The target is 50S ribosomal protein L18 from Pseudomonadota, or possibly one domain of it, a component of the large ribosomal subunit. The site is a surface of beta strands, bordered by loops and the edge of a helix.

Target sequence: MSIRAKNKTRAAIMAQGKHSVIVRRSNNHFYAQLVSPSGIIIGGLSTKSQQLSTKLKKVGSGNCDAAKLLGSEIADLLKKHKVTDVAFNRSGLLYHGRVAAFVDGMREKGLKI

Starting minibinder: SEEELEEALEQFEEALIEILENAGYEGDPEKVKRVAKALVRRARELSEDYDIPKVMQAIHMVVMEVMDEEDDPSLDQIEDLVFERSDEIRAMAQ

Modelled complex:
């Protein structure tokens, strides 16, 4: 996905008036950023965050199990903000593998995504 | 408005402090705050040509990536590496 296409996706998400979840990926880690409808960052977690360190010792960090765990943790954070319906911005990543596992983790916690 | 901008930048500073403390830097809170403020100033500089919420989002994401990619980086290294990624930040903010 081009930079122009990514920017158009962000604008469309903000026009919907929803919170959004933005993800990026490296070979060894997965990242999630939570953004309010106004563009304010309300949180961020990655597979390296200390909040996840104990759980990640069992599964590693660069795999689908770790991404699913991160999705579960992001869903808990969203619930603290009373958010149950989010727009998903995969930042040009294809919907498979770790990206799909992350979404599965969120959906299992009851998030509409 | 200028009041909305200042409030957004304060929230951004707190978001930066949060991810740094969550990564294990909470033992040096004065330096954490100093680095966060430097990144806020960087966001102001870039906002002259870019939408400031997008710049803040880009910097925040890049901080997480830098902390991940480097082996046990110091706070000073994190700041330097984020500044070195200005082209990536600009691209993300477009």
């Amino acid at each position: 996905m081009s930079i122009r296409a990514k920017n158009k996706t962000r604008a469309a998400i903000m026009a919907q008036g929803k919170h959004s979840v933005i993800v990026r990926r490296s070979n060894n880690h997965f990242y999630a950023q939570l953004v309010s409808p106004s563009g304010i960052i309300i949180g961020g977690l990655s597979t390296k965050s200390q909040q996840l360190s104990t759980k990640l010792k069992k599964v590693g960090s660069g795999n689908c199990d770790a991404a699913k765990l991160l999705g579960s943790e992001i869903a808990d954070l969203l619930k603290k903000h009373k958010v149950t319906d989010v727009a998903f911005n995969r930042s040009g990543l294809l919907y498979h593998g770790r990206v799909a596992a992350f979404v599965d983790g969120m959906r299992e916690k009851g998030l509409k995504i | 408005s200028e009041e909305e901008l200042e409030e957004a930048l304060e929230q951004f500073e707190e978001a930066l402090i949060e991810i740094l403390e969550n990564a294990g830097y909470e033992g040096d809170p004065e330096k954490v705050k100093r680095v966060a403020k430097a990144l806020v100033r960087r966001a102001r500089e870039l906002s002259e040509d870019y939408d400031i919420p997008k710049v803040m989002q880009a910097i925040h994401m890049v901080v997480m990536e830098v902390m991940d990619e480097e082996d046990d980086p110091s706070l000073d290294q994190i700041e330097d590496l984020v500044f070195e990624r200005s082209d990536e930040i600009r691209a993300m903010a477009q």

Every structure and outcome here is a model's prediction, untested by experiment. The helical binder begins with helix 3 across the target's strands, helix 1 beside target I40 and I41, and helix 4 near target R24. Mutations are always in the binder, and each mutant is made from and compared with the template, the best design so far.

Problem. Is P53R, in helix 3, expected to be affinity-enhancing or affinity-reducing?

Solution. Expected to be neither. Proline only grazes target G39, whereas arginine rests against it and hydrogen-bonds to the backbone of target S38. The added bond brings no evident gain, and the template stays.

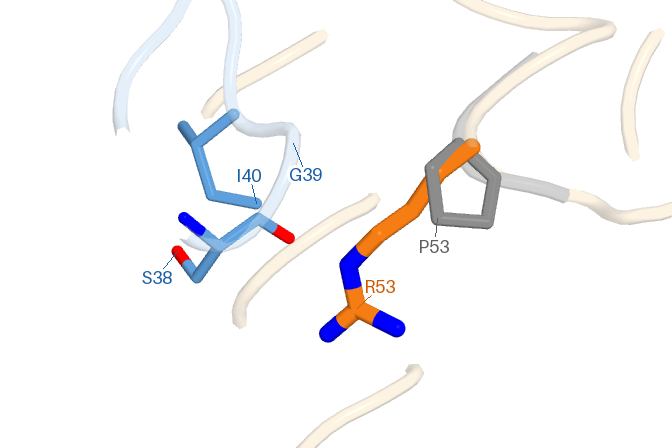
P53R beside target S38, G39 and I40, with the old side chain gray, the new one orange and target residues blue. Only one of the repeated predictions is pictured each time, with dashes for its possible hydrogen bonds; the text counts only contacts that most of the models share.

Problem. How would you characterise the impact of the C-terminal mutation Q94I on the bound state?

Solution. The modelled bound state is essentially unaltered. Neither glutamine nor isoleucine keeps steady contact with the target, so the added hydrophobicity probably has nothing to act on. Q94 is retained.

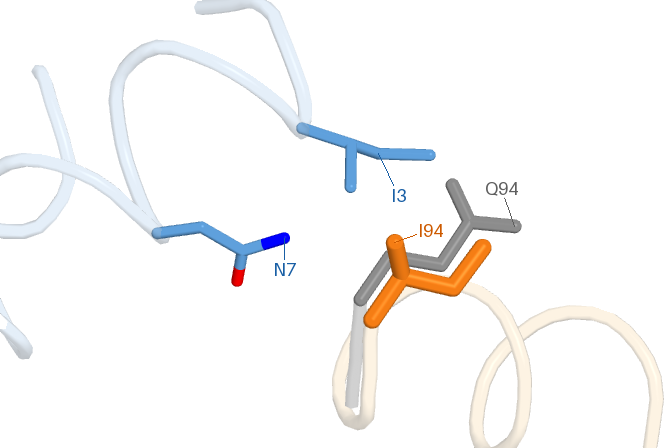
Q94I with target I3 and N7.

Problem. Rate E65D in helix 3 plus E88P in helix 4 as a modification to binding.

Solution. Harmful, most likely, and the model cannot place the mutant reliably. Both template glutamates form salt bridges with target R24, and E65 also lies against target Y31. Aspartate keeps the charge but shortens the reach, while proline removes the charge and may distort its helix. Either could be responsible, and neither is kept.

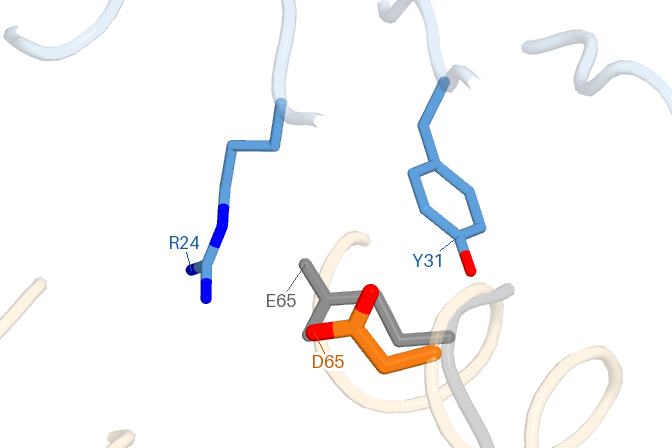
E65D with target R24 and Y31.

Problem. Is the binder predicted to bind better with N22Q in helix 1 and H60Y and D68A in helix 3?

Solution. No, worse, and its position becomes uncertain. In the template, N22 makes a backbone-to-backbone hydrogen bond with target Q50, H60 hydrogen-bonds to target Q33, and D68 to target H29 and Y31. Tyrosine may be too large for the histidine's place, and alanine has no polar side chain, but these effects cannot be separated. The template stays.

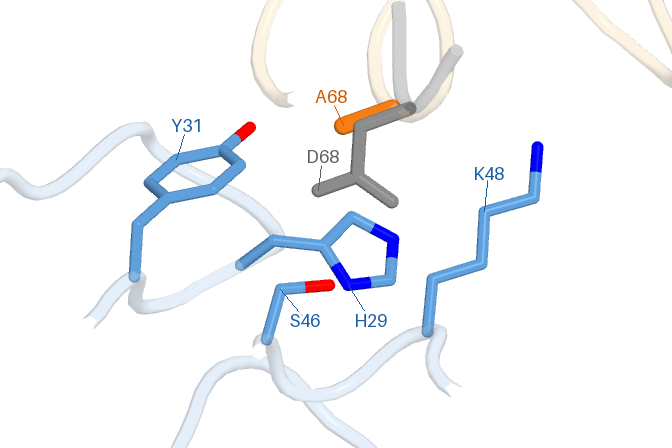
D68A with target H29, Y31, S46 and K48.

Problem. Would the binder bind better or worse after Q11L and A23Q, both in helix 1?

Solution. Better, by prediction. Q11 touches only target I40, while leucine also reaches target R10 and I13, plausibly a good match for the isoleucines and the arginine's nonpolar stem. A23 skims target Q50, and the longer glutamine also brushes target S46, K48 and S49. This comparison cannot divide the credit, and both mutations enter the template.

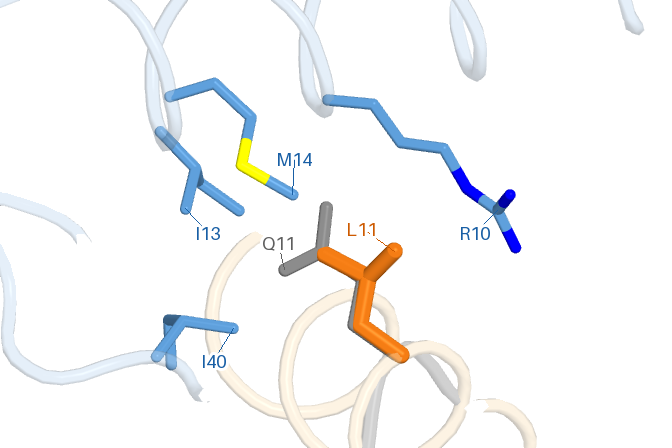
Q11L with target R10, I13, M14 and I40.

Problem. Are Q57F in helix 3 and E88R in helix 4 together expected to enhance or reduce affinity?

Solution. Expected to reduce it greatly, with no dependable binding arrangement. Q57 nestles among target Q33, V35 and I41, hydrogen-bonding to Q33 through its own backbone and also to the backbone of target G39. Phenylalanine adds bulk without a polar tip, and R88 would face target R24 with a like charge. Both are plausible causes, and both are dropped.

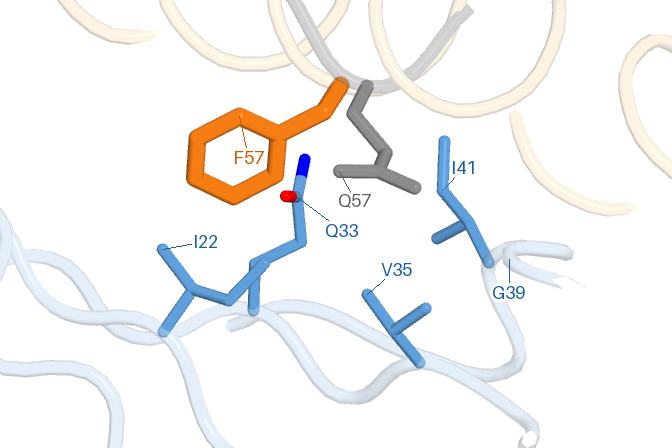
Q57F with target I22, Q33, V35, G39 and I41.

Problem. How would you characterise the impact of M64F and E65V, neighbours in helix 3, on the bound state?

Solution. The bound state is predicted to be destabilised, and its geometry is unclear. Flexible M64 fits against target Y31, G44 and L45, where a rigid ring may sit poorly. Valine cannot replace the salt bridge from E65 to target R24. Their separate costs are unknown, and the template stays.

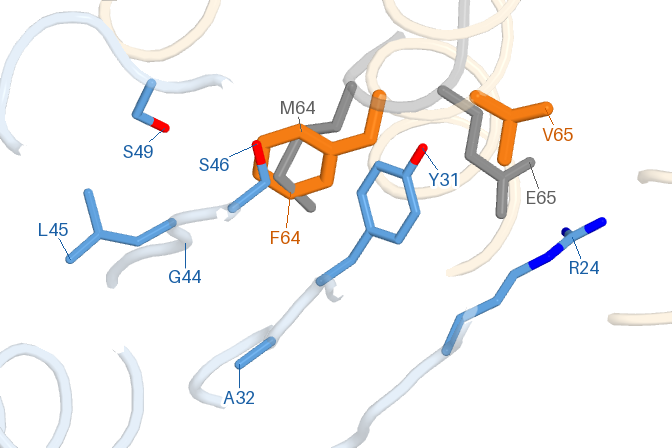
M64F and E65V with target R24, Y31, A32, G44, L45, S46 and S49.

Problem. Rate Q57A plus D68E, both in helix 3, as a modification to binding.

Solution. Very harmful, most likely, with no trustworthy placement. Alanine lacks the reach of Q57 toward target V35, G39 and I41. D68 sits against target H29, Y31 and K48, where the longer glutamate could be cramped despite its identical charge. Neither mutation can be singled out, and neither is carried forward.

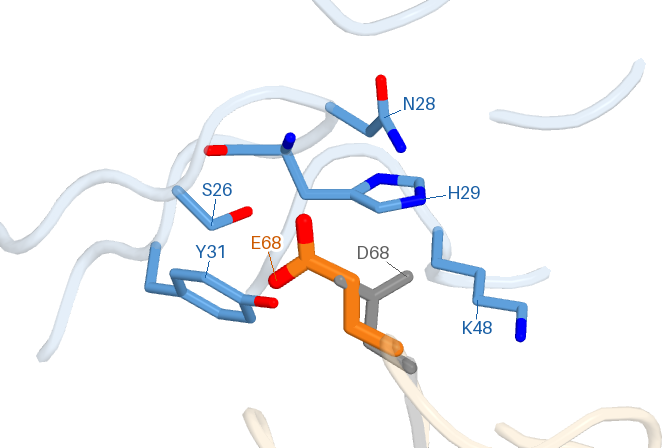
D68E with target S26, N28, H29, Y31 and K48.

Problem. Is the binder predicted to bind better with D68A alone?

Solution. No, far worse, and the model finds no convincing complex. Alanine removes a carboxylate from beside target H29, Y31 and the positively charged K48. This template appears to depend on the aspartate, though the result does not say which interaction matters. D68 is retained.

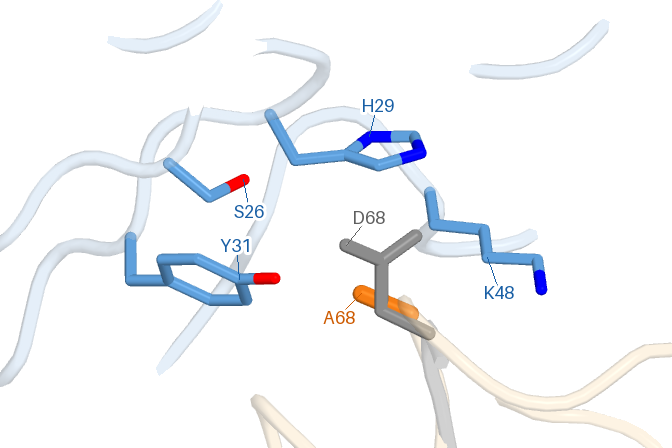
D68A with target S26, H29, Y31 and K48.

Problem. Would the binder bind better or worse after the helix 1 reversion L11Q?

Solution. Worse, according to the model. Glutamine keeps the contact with target I40 but loses those with target R10 and I13. Since binder Q23 is unchanged, this isolates a benefit of leucine, probably its nonpolar fit. L11 stays.

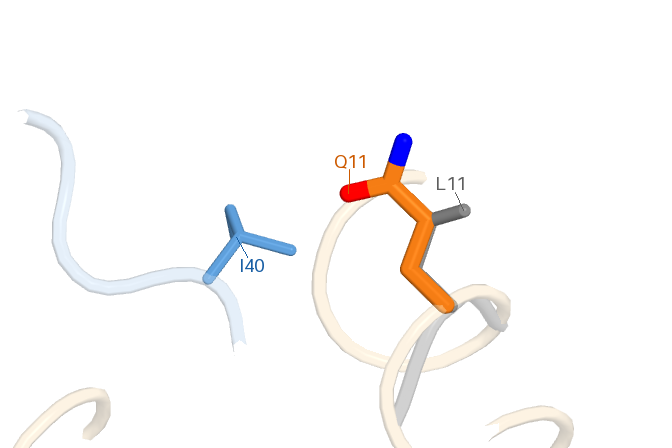
L11Q with target I40.

Problem. Are H60D and E65M in helix 3, with Q77E in helix 4, expected to enhance or reduce affinity?

Solution. Expected to reduce it sharply, leaving the binding mode unresolved. H60 bonds to target Q33 and leans on target I41, a poor neighbour for a charged aspartate. Methionine cannot form the salt bridge of E65 with target R24. Q77 has no lasting target contact, making the other two likelier causes. The template stays.

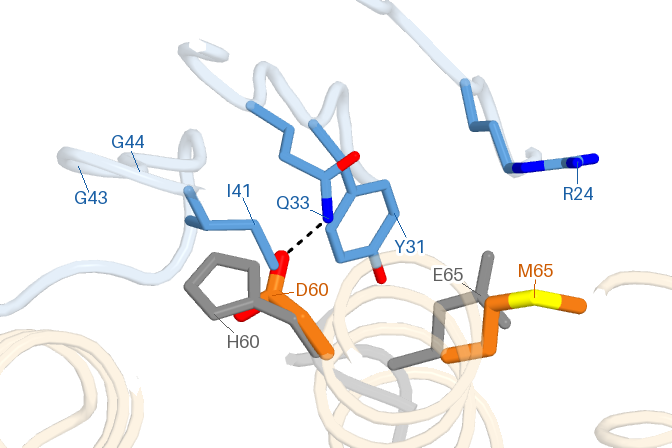
H60D and E65M with target R24, Y31, Q33, I41, G43 and G44.

Problem. How would you characterise the impact of E84Q, in helix 4, on the bound state?

Solution. The bound state is predicted to be stabilised. Neither residue touches the target consistently, so contacts do not explain the gain. Removing a charge from this acidic binder might act indirectly. Q84 joins the template.

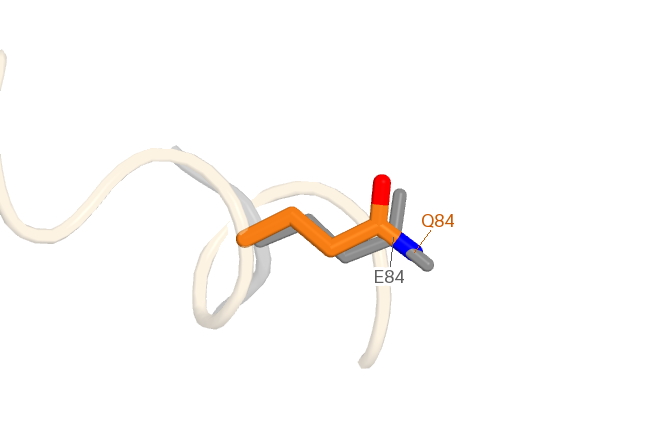
E84Q, with no target residue close enough to be drawn.

Problem. Rate K54R, in helix 3, as a modification to binding.

Solution. Neutral, most likely. Lysine has no steady partner, whereas arginine approaches the like-charged target R10. Meanwhile, the backbone of binder Q94 gains a hydrogen bond to that same R10, and the two effects may offset each other. K54 is retained.

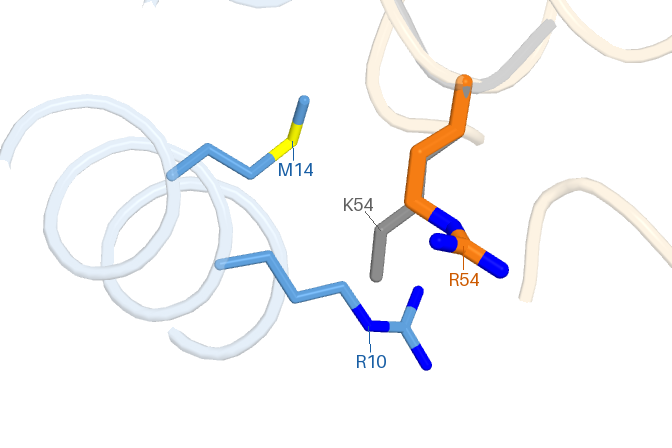
K54R with target R10 and M14.

Problem. Is the binder predicted to bind better with P53N, M56T and D68A, all in helix 3?

Solution. Yes, far better. N53 keeps the proline's contact with target G39 and adds a hydrogen bond to the backbone of target S38. M56 grazes target I40 and I41, and threonine only I41. A68 still lies against target H29, Y31 and K48, but a bond from its backbone to H29 replaces the aspartate's bonds to Y31 and K48. Elsewhere, binder Q23 gains a bond to the target K48 backbone, while binder N22 releases target Q50 and binder M64 leaves target Y31.

D68A alone was very damaging in an earlier template, and R53 made the S38 bond without benefit. The gain may therefore reflect a resettling of the interface in this combination, and no single mutation can claim it. All three enter the template.

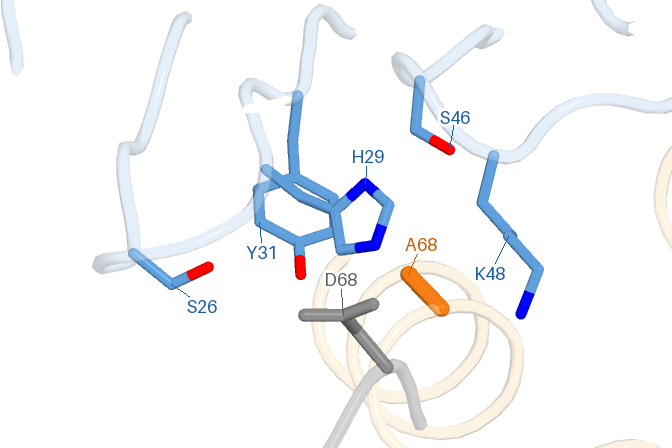
D68A with target S26, H29, Y31, S46 and K48.

Problem. Would the binder bind better or worse after Q57D in helix 3 and E70S in the following loop?

Solution. Far worse, the model suggests, with no reliable placement. Aspartate would put a charge near target V35 and I41, and it lacks the amide that can donate to the target G39 backbone. E70 only brushes target K48, so Q57D is the likelier cause, though it is not isolated. Both are dropped.

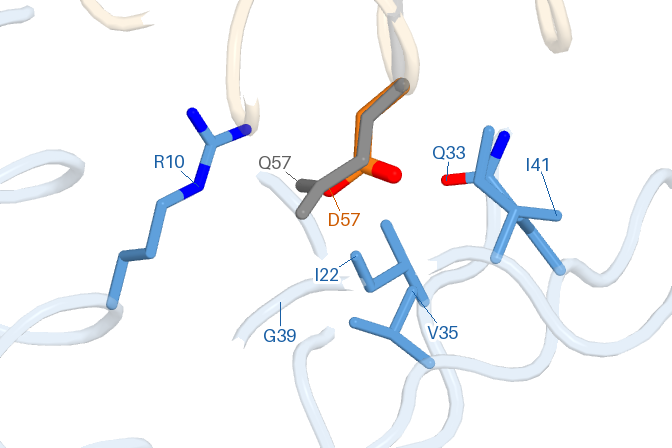
Q57D with target R10, I22, Q33, V35, G39 and I41.

Problem. Are E69K in helix 3, with R85K and E88W in helix 4, expected to enhance or reduce affinity?

Solution. Expected to reduce it greatly, and the complex is poorly defined. E69 hydrogen-bonds to target S26 and Y31, and lysine cannot accept such bonds. Tryptophan forfeits the salt bridge from E88 to target R24, while R85 has no regular target contact. The lost acids are the probable cause, in unknown proportion. The template stays.

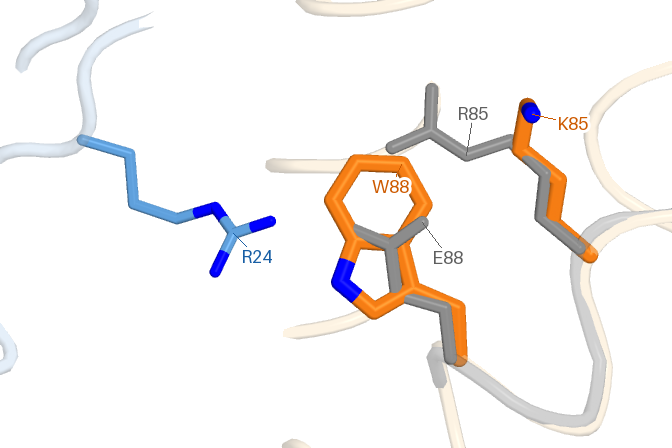
E88W and R85K with target R24.

Problem. How would you characterise the impact of Q23G, in helix 1, on the bound state?

Solution. The modelled bound state is destabilised. Glutamine hydrogen-bonds to the backbones of target K48 and Q50, whereas glycine scarcely reaches Q50 and may also loosen the helix. Binder M64 regains contact with target Y31, evidently without making up the loss. Q23 stays.

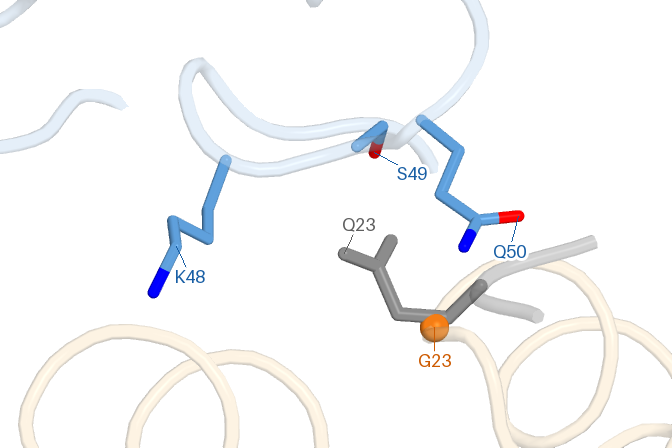
Q23G with target K48, S49 and Q50.

Problem. Rate H60M, in helix 3, as a modification to binding.

Solution. Harmful, most likely. Methionine still touches target I41 but loses the histidine's hydrogen bond to target Q33. Binder A15, Q57 and M64 also lose close contact with target I41, Q33 and L45, respectively, suggesting that histidine helps seat the surrounding interface. H60 is retained.

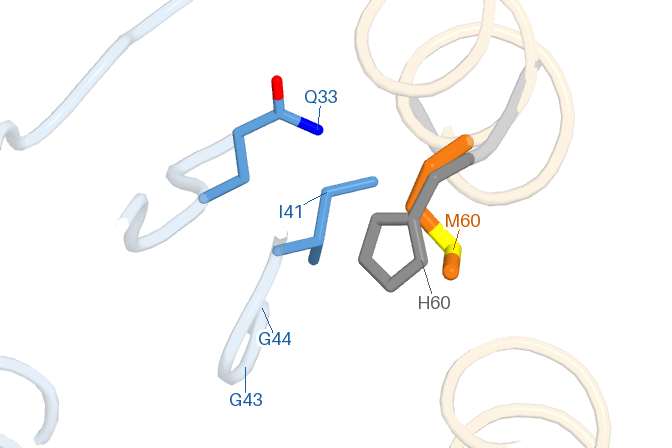
H60M with target Q33, I41, G43 and G44.

The best design carries Q11L, A23Q, P53N, M56T, D68A and E84Q. It is predicted to bind far better than the starting binder, and its interface is modelled with confidence.

Final sequence: SEEELEEALELFEEALIEILENQGYEGDPEKVKRVAKALVRRARELSEDYDINKVTQAIHMVVMEVMAEEDDPSLDQIEDLVFQRSDEIRAMAQ

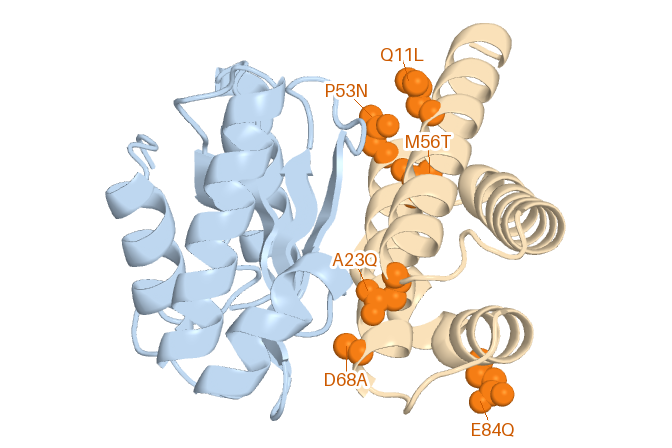
The final complex, with the target pale blue, the binder pale orange and side chains that differ from the start as orange spheres.

The predictions favor a binder that combines nonpolar cover with well-placed polar groups. Binder L11, F12 and A15 cover target I40 and I41, with leucine preferred to glutamine at 11. Binder M61 and M64 lie across the strands and M92 against target R24, although M61 and M92 were never varied. The favored polar groups are glutamine at 23 for the target K48 and Q50 backbones, glutamine at 57 for the target G39 backbone, and histidine at 60 for target Q33. Glutamates at 65 and 88 pair with target R24, and another at 69 bonds to target S26 and Y31.

The predictions disfavor glycine at 23 and methionine at 60. They also argue against replacing Q57, M64 or those glutamates, though that evidence comes from combined mutations. Alanine at 68 is favored only in the design that also carries N53, T56 and Q84, so it should not be borrowed on its own.